# Mutating a helical minibinder against tetratricopeptide repeat protein 32

A binder for this site has to cover greasy and aromatic side chains while accommodating the charged groups scattered among them. The target, tetratricopeptide repeat protein 32 from Neognathae, presents Val62, Phe64, Tyr95 and Trp98 alongside Arg24 and Arg94. Burying nonpolar surface is generally favorable, but charges need either water or a polar partner.

Target sequence: MQREAAAGGTTELLAAAHAQFAARQFAEAEELYSRFIAGSAGTDRDLATALNNRGQIKYLRVDFDAAMEDYTAAIQSQPAFEVPYYNRGLVLYRYGVWRLSLMGLQLGTG

Starting binder, 90 residues: NSEFARKIYGLAEAVVDVVENADSSDPDEVDERLEELLEQAEELKEEILEAINDADDPEEEEELEESLDKIIEIIFMIKQFRKKRRERRQ

Predicted starting complex, target first:
Amino acid sequence: MQREAAAGGTTELLAAAHAQFAARQFAEAEELYSRFIAGSAGTDRDLATALNNRGQIKYLRVDFDAAMEDYTAAIQSQPAFEVPYYNRGLVLYRYGVWRLSLMGLQLGTG
Amino acid sequence: NSEFARKIYGLAEAVVDVVENADSSDPDEVDERLEELLEQAEELKEEILEAINDADDPEEEEELEESLDKIIEIIFMIKQFRKKRRERRQ
Repeated sequence: MQREAAAGGTTELLAAAHAQFAARQFAEAEELYSRFIAGSAGTDRDLATALNNRGQIKYLRVDFDAAMEDYTAAIQSQPAFEVPYYNRGLVLYRYGVWRLSLMGLQLGTG
Repeated sequence: NSEFARKIYGLAEAVVDVVENADSSDPDEVDERLEELLEQAEELKEEILEAINDADDPEEEEELEESLDKIIEIIFMIKQFRKKRRERRQ
């Protein structure tokens, strides 16, 4: 019994996204990951990887809210995948530093 | 690498200056200054990313990654302050 080819291009799409990401072609990588994610044909690990990597692209452009959404979705897709937990921790660290800097401005200079 | 550190420090000082004087300054001038600083920081981030892409030496790459972390923090602070200003004016 032959599986329908509707999901057949998904593996090639993910591979192209990874190649663009590795080449630091972030805009193209983001678009390819988004197409892969919308298709939802890959494994839970593949989806988690695509979400994590798209989140890293959003992090690099300093869109932390959007990065957090992708990291959280990656965790939900594959809870055993550790990378997006670390990446989400980086975003939380940045928000923590911001709050401490705000408190420092209120308390004066050291 | 020391040139990136110098530019990052200069940007950080400029951001602190704008934030500390924002309430006593013309709001439109503050907004223009924040936009200028954001553009400068984004350009520096792109320069650092390009340098990371070109780096062959692991020690150089590590120093550049540290610079990248710092410039990302500065960009985030500018964006958060602009967001806070918009919310207060609403």

All structures and outcomes here are computed predictions, and none is an experimental measurement.

Target residues are identified as such throughout, and all others belong to the binder. At the start, helix 3 supplies most of the contacts, with Ile72, Ile75, Phe76 and Gln80 lying against the target and Asp69 forming a salt bridge to target Arg94. Lys45 and Lys79 hydrogen-bond to the target's backbone. Each step mutates the parent sequence, meaning the best design so far, and is compared with it.

## Step 1: Asn53Met, Phe76Asn, Met77Val

Asn53, in helix 2, rests against target Arg24. In helix 3, Phe76 sits among target Val62, Phe64, Arg94, Tyr95 and Trp98, while Met77 grazes target Trp98 and Ser101.

The modelled interaction gets weaker, and the variant cannot be placed reliably. Putting a small polar amide in a largely nonpolar pocket is a plausible cause, though the other mutations may contribute.

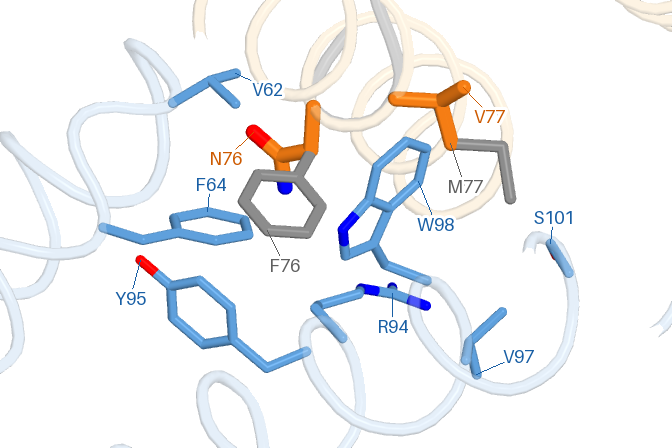
Phe76Asn and Met77Val, overlaid on the earlier design's pose near target Phe64, Tyr95 and Trp98, with old side chains gray, new ones orange and target residues blue. In every panel, a dashed line is a polar contact in that particular model; the text counts only contacts that most of the models share.

## Step 2: Glu20Arg, Ile52Leu, Lys84Gln

All three residues make only glancing contacts: Glu20 (helix 1) with target Leu105 and Thr109, Ile52 (helix 2) with target Arg24, and Lys84 (helix 3) with target Leu102.

The predicted effect is positive, and this variant becomes the parent sequence. Leu52 settles against target Arg24, Gln84 brushes target Trp98 and Leu102, and Arg20 has no persistent partner here. Leucine may fit arginine's aliphatic stem better, but the three contributions cannot be separated.

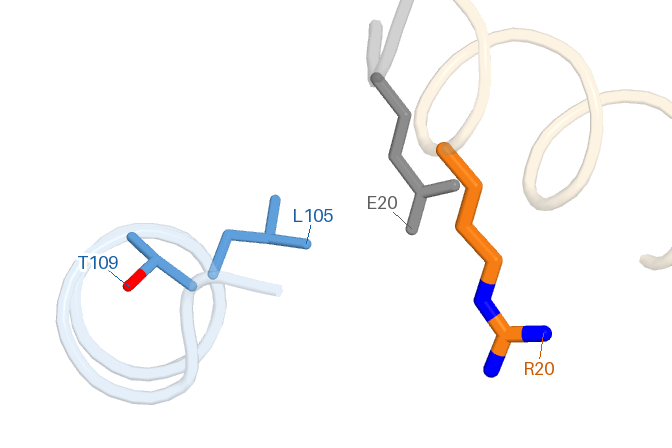
Glu20Arg beside target Leu105 and Thr109.

## Step 3: Phe76Tyr

This mutation adds a hydroxyl to the ring enclosed by target Val62, Phe64, Arg94, Tyr95 and Trp98.

The calculation disfavors it and yields no dependable binding arrangement. The hydroxyl may crowd the pocket or become buried without a hydrogen-bond partner.

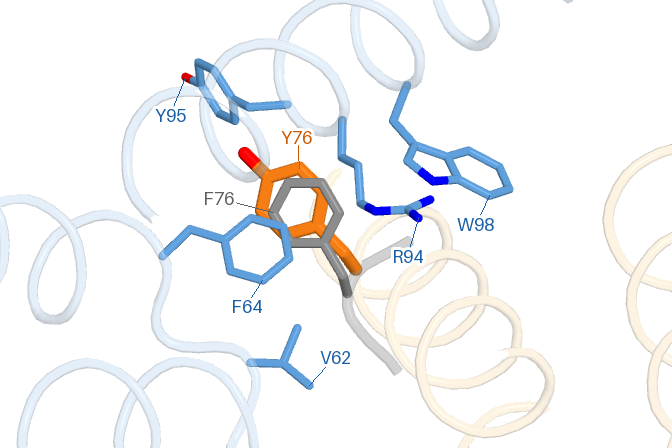
Phe76Tyr among target Val62, Phe64, Arg94, Tyr95 and Trp98.

## Step 4: Leu49Phe, Leu52Trp, Phe76Met

In helix 2, Leu49 skims target Arg24 and Phe26, and Leu52 leans on target Arg24. Phe76 occupies its pocket.

The modelled interface deteriorates sharply, leaving the binder's position uncertain. Methionine is nonpolar but lacks a flat ring, so it may fill the pocket poorly. Two bulkier residues on helix 2 could also interfere.

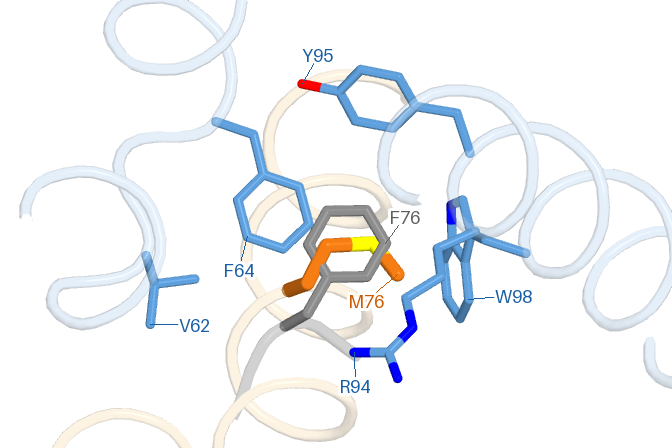
Phe76Met with target Val62, Phe64, Arg94, Tyr95 and Trp98.

## Step 5: Val19Ser, Phe76Met, Phe81Ala

Val19, in helix 1, contacts target Leu105. In helix 3, Phe76 fills the pocket and Phe81 lies against target Trp98.

The predicted effect is strongly negative, with no trustworthy pose. Each mutation removes nonpolar bulk from a contact, so the losses may add up.

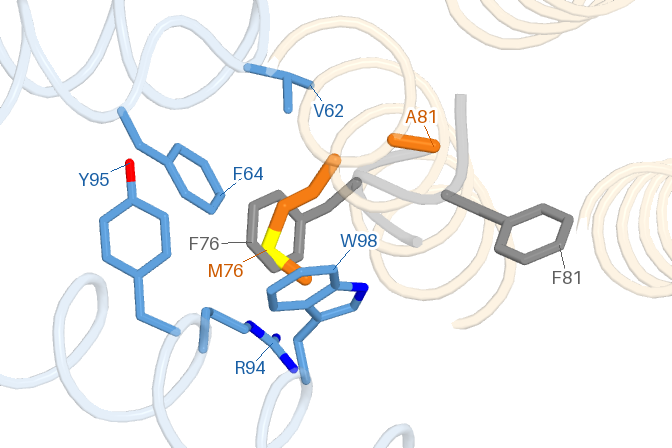
Phe76Met and Phe81Ala near target Phe64, Tyr95 and Trp98.

## Step 6: Phe76Ile

A branched aliphatic side chain replaces the ring that touches target Val62, Phe64, Arg94, Tyr95 and Trp98.

The modelled interaction becomes much weaker, and no convincing complex emerges. Hydrophobicity alone therefore seems insufficient. Together with the tyrosine result, this suggests a pocket that selects for phenylalanine's size, flatness and nonpolar edge.

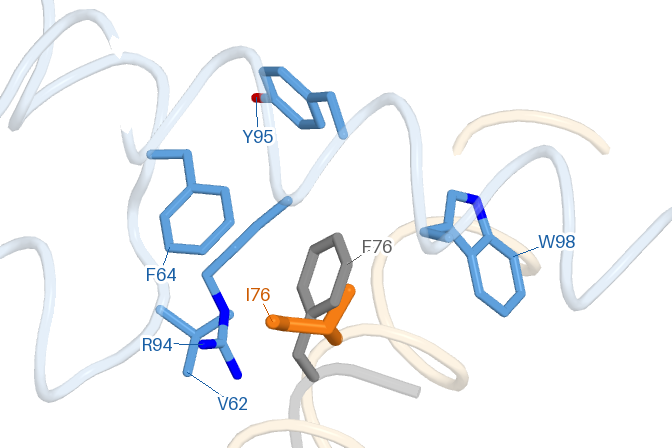
Phe76Ile surrounded by target Val62, Phe64, Arg94, Tyr95 and Trp98.

## Step 7: Phe81Val

Phe81, another aromatic residue on helix 3, rests on target Trp98.

The prediction is essentially unchanged, so the parent sequence stays. Valine only just reaches the tryptophan, which suggests that this ring contributes far less than Phe76.

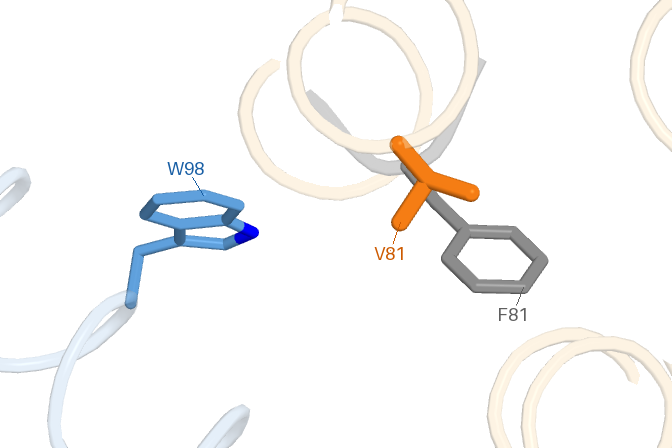
Phe81Val next to target Trp98.

## Step 8: Val19Ile

Val19 meets target Leu105 from helix 1, and the mutation lengthens it by one carbon.

The modelled interface improves, and Ile19 is carried forward. It keeps the contact with target Leu105, and later models of this sequence also show it reaching target Trp98. The extra carbon probably fills space between these nonpolar surfaces.

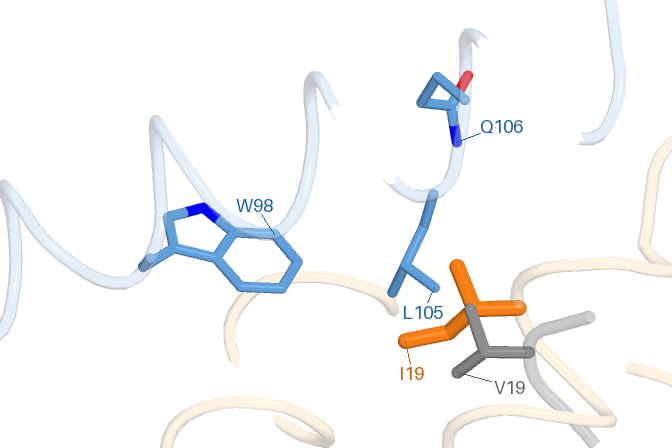
Val19Ile with target Trp98, Leu105 and Gln106.

## Step 9: Leu52Met

Leu52 lies along target Arg24.

The calculation has no clear preference, and leucine is retained. Methionine makes the same contact, as might be expected of a similarly sized nonpolar residue beside a flexible arginine.

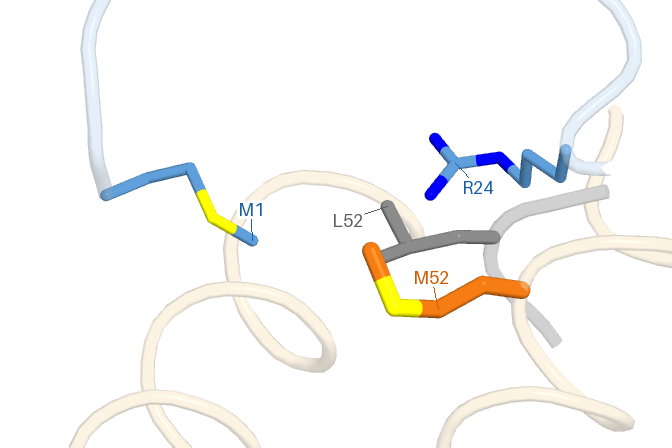
Leu52Met near target Met1 and Arg24.

## Step 10: Glu43Ala

Glu43, in helix 2, has no lasting contact with the target.

The predicted effect is neutral, and the mutation is not kept. Alanine makes no contact either, consistent with a position outside the interface.

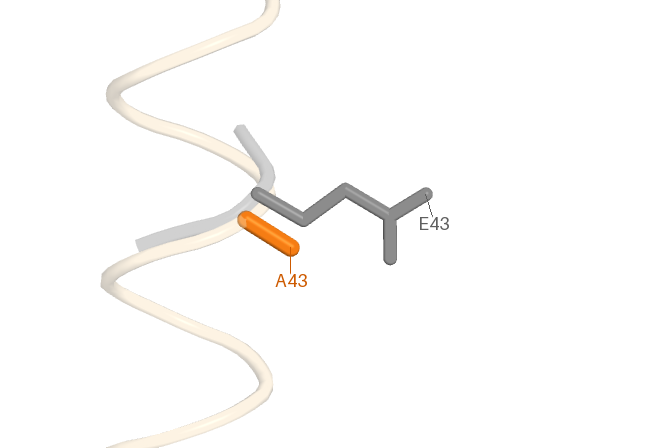
Glu43Ala, with no target residue near enough to draw.

## Step 11: Ala12Tyr, Glu35Lys, Leu49Phe

Neither Ala12 (helix 1) nor Glu35 (helix 2) engages the target consistently. Leu49 just reaches target Phe26.

The modelled interaction gets much stronger, and all three mutations enter the parent sequence. Phe49 nestles against target Phe26 and Leu60, although Asn53 no longer packs against target Arg24. Tyr12 and Lys35 have no regular target partners.

A larger ring covering a second hydrophobic patch is the most visible explanation, but indirect effects from the other two remain possible. Leu49Phe also appeared in step 4, where its companion mutations may have masked a benefit.

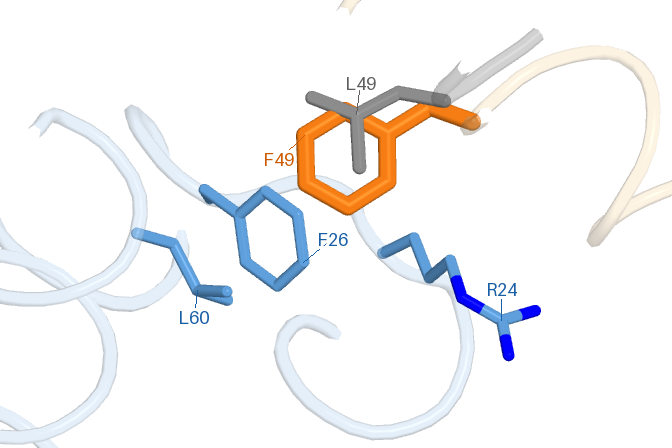
Leu49Phe beside target Arg24, Phe26 and Leu60.

## Step 12: Val16Ala

Val16, in helix 1, makes no sustained target contact.

The computed outcome is about the same, so valine remains. Ala16 now contacts target Leu105, and Phe81 gains target Leu102. The smaller residue may permit a closer approach, but these added contacts bring no clear predicted benefit.

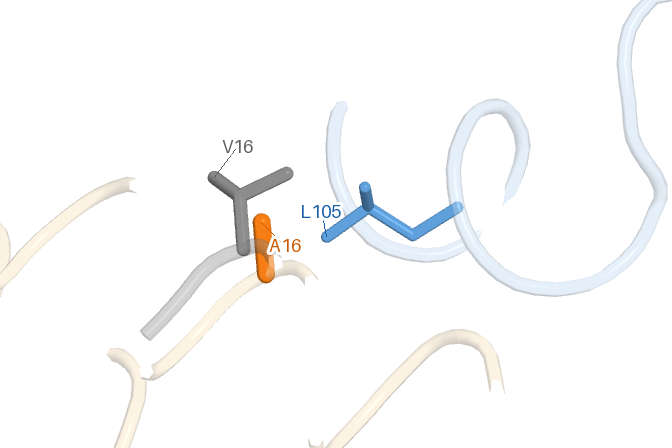
Val16Ala near target Leu105.

## Step 13: Tyr9Ser, Ile74Val, Met77Leu

Tyr9 (helix 1) and Ile74 (helix 3) have no stable target contacts, whereas Met77 now presses against target Trp98.

This combination is disfavored by the calculation. Leu77 only grazes the tryptophan, Ile19 and Phe81 lose contact with it, and Asn53 loses a hydrogen bond that the parent sequence makes to target Arg24. Ser9 and Val74 remain off the interface. Leucine's shorter reach may matter, or the two smaller residues may alter packing within the binder.

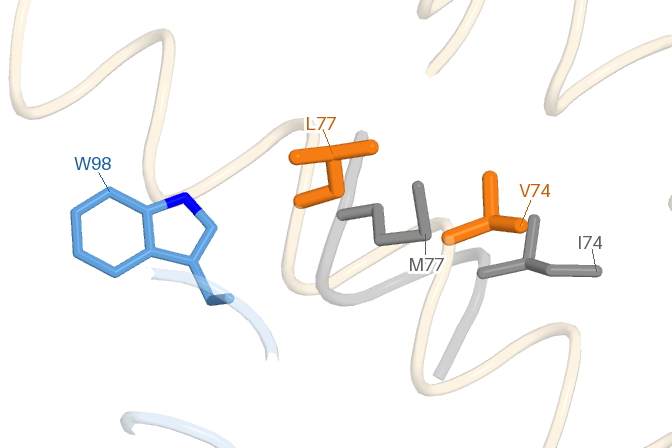
Met77Leu and Ile74Val, shown with target Trp98.

## Step 14: Leu52Ser, Met77His, Phe81Trp

Leu52 touches target Arg24 only lightly in the current parent sequence. Met77 and Phe81 both lie against target Trp98.

The modelled interface deteriorates. Ser52 hydrogen-bonds to target Arg24, which Phe49 now also contacts. His77 stays on target Trp98, while Trp81 contacts target Leu102 and Leu105 instead. Meanwhile Ile19 loses target Trp98, Arg20 loses a contact with target Leu105, and Ile72 loses target Leu60. The bulky indole may displace its neighbors, though no single mutation can be blamed.

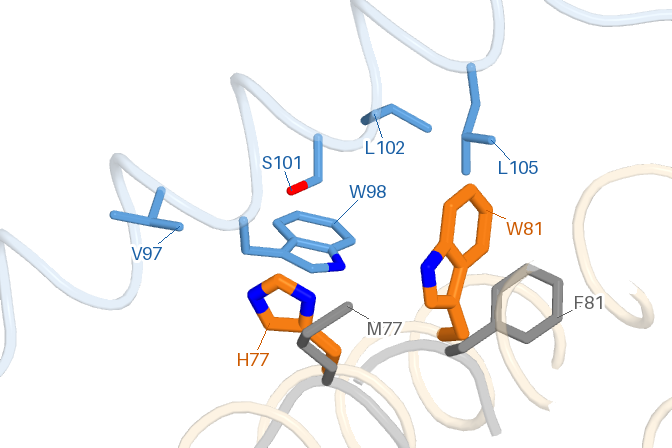
Phe81Trp and Met77His near target Trp98, Leu102 and Leu105.

## Step 15: Lys45Val, Glu65Trp, Phe76Tyr

Lys45, in helix 2, hydrogen-bonds to the backbone of target Leu60. Glu65, in helix 3, has no regular partner, and Phe76 sits in its pocket.

The predicted effect is markedly negative. Val45 cannot make the hydrogen bond, and Tyr76 stays in the pocket but loses target Arg94. Trp65 reaches target Arg24, while Ile19 loses target Trp98 and Phe49 loses target Leu60. Tyrosine was already unfavorable alone, and removing the lysine may compound the cost.

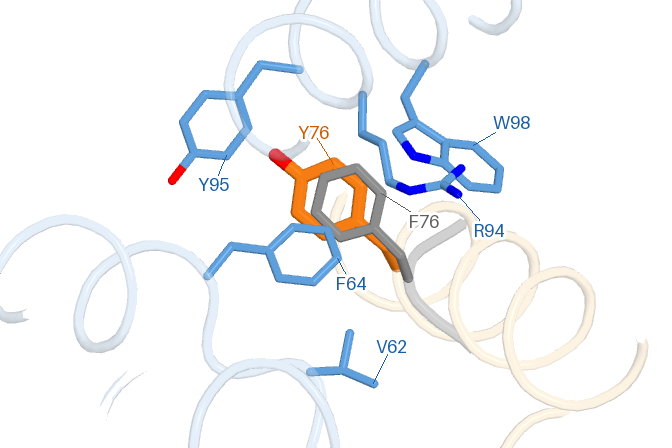
Phe76Tyr with target Val62, Phe64, Arg94, Tyr95 and Trp98.

## Step 16: Gln80Val

Gln80, one helical turn from Phe76, lies against target Trp98.

The modelled interaction weakens greatly. Valine still contacts the tryptophan, so the contacts do not explain the drop. Glutamine's length or amide may suit this spot, and valine's branching near the backbone is generally less favorable in a helix.

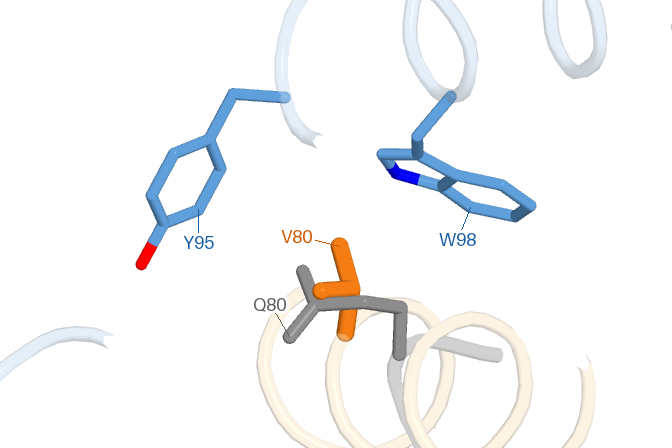
Gln80Val beside target Tyr95 and Trp98.

## Step 17: Leu52Phe, Glu65Tyr, Phe76Met

Leu52 brushes target Arg24, Glu65 lacks a consistent contact, and Phe76 touches all five target residues of its pocket.

The calculation strongly disfavors this variant and cannot position it with confidence. All three Phe76Met variants fare much worse than their parent sequences. That points toward the missing ring, although methionine is never tested alone.

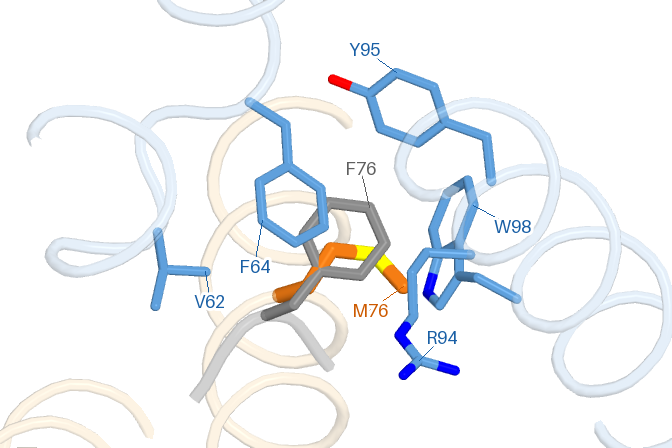
Phe76Met among target Val62, Phe64, Arg94, Tyr95 and Trp98.

## The resulting design

The best design is the one from step 11, carrying Ala12Tyr, Val19Ile, Glu20Arg, Glu35Lys, Leu49Phe, Ile52Leu and Lys84Gln. The calculation favors it strongly over the starting binder and predicts its interface with confidence.

Final sequence: NSEFARKIYGLYEAVVDVIRNADSSDPDEVDERLKELLEQAEELKEEIFEALNDADDPEEEEELEESLDKIIEIIFMIKQFRKQRRERRQ

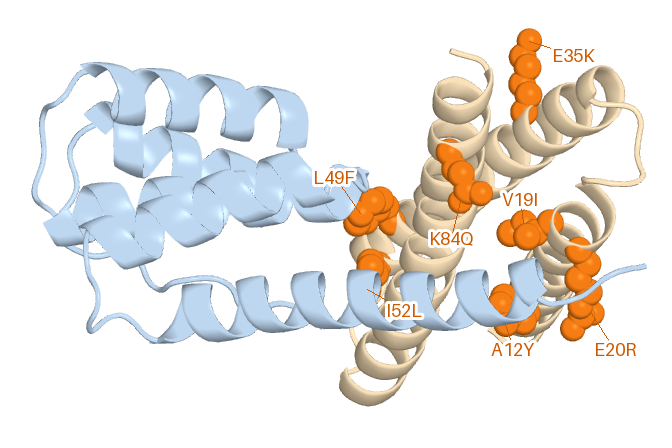
The whole final complex, with the target pale blue, the binder pale orange and side chains that differ from the start as orange spheres.

## What this target wants from a binder

The predictions favor phenylalanine at binder position 76, in the pocket formed by target Val62, Phe64, Arg94, Tyr95 and Trp98. Every variant replacing it does worse, including tyrosine and isoleucine on their own. Aliphatic Ile72 and Ile75 extend this contact over target Val62.

Around target Trp98, the calculation prefers glutamine to valine at position 80, and isoleucine to valine at position 19, which also covers target Leu105. Met77 contacts the tryptophan too, and variants replacing it lose ground, though always with other mutations present. Phenylalanine at position 49 appears to suit target Phe26 and Leu60, with the same caveat about combined mutations.

Polar contacts complete the modelled interface. Lys45 and Lys79 hydrogen-bond to the target backbone at Leu60 and Arg61, respectively, and Asn53 to target Arg24. Asp69 and Glu73 pair with target Arg94, and Lys83 with target Asp65. These are reasonable to preserve, although none is tested individually.

The predictions leave room for alanine at 16 or 43, methionine at 52 and valine at 81. They argue against replacing Phe76, putting valine at 80, or assuming that a new contact compensates for disturbing the existing ones.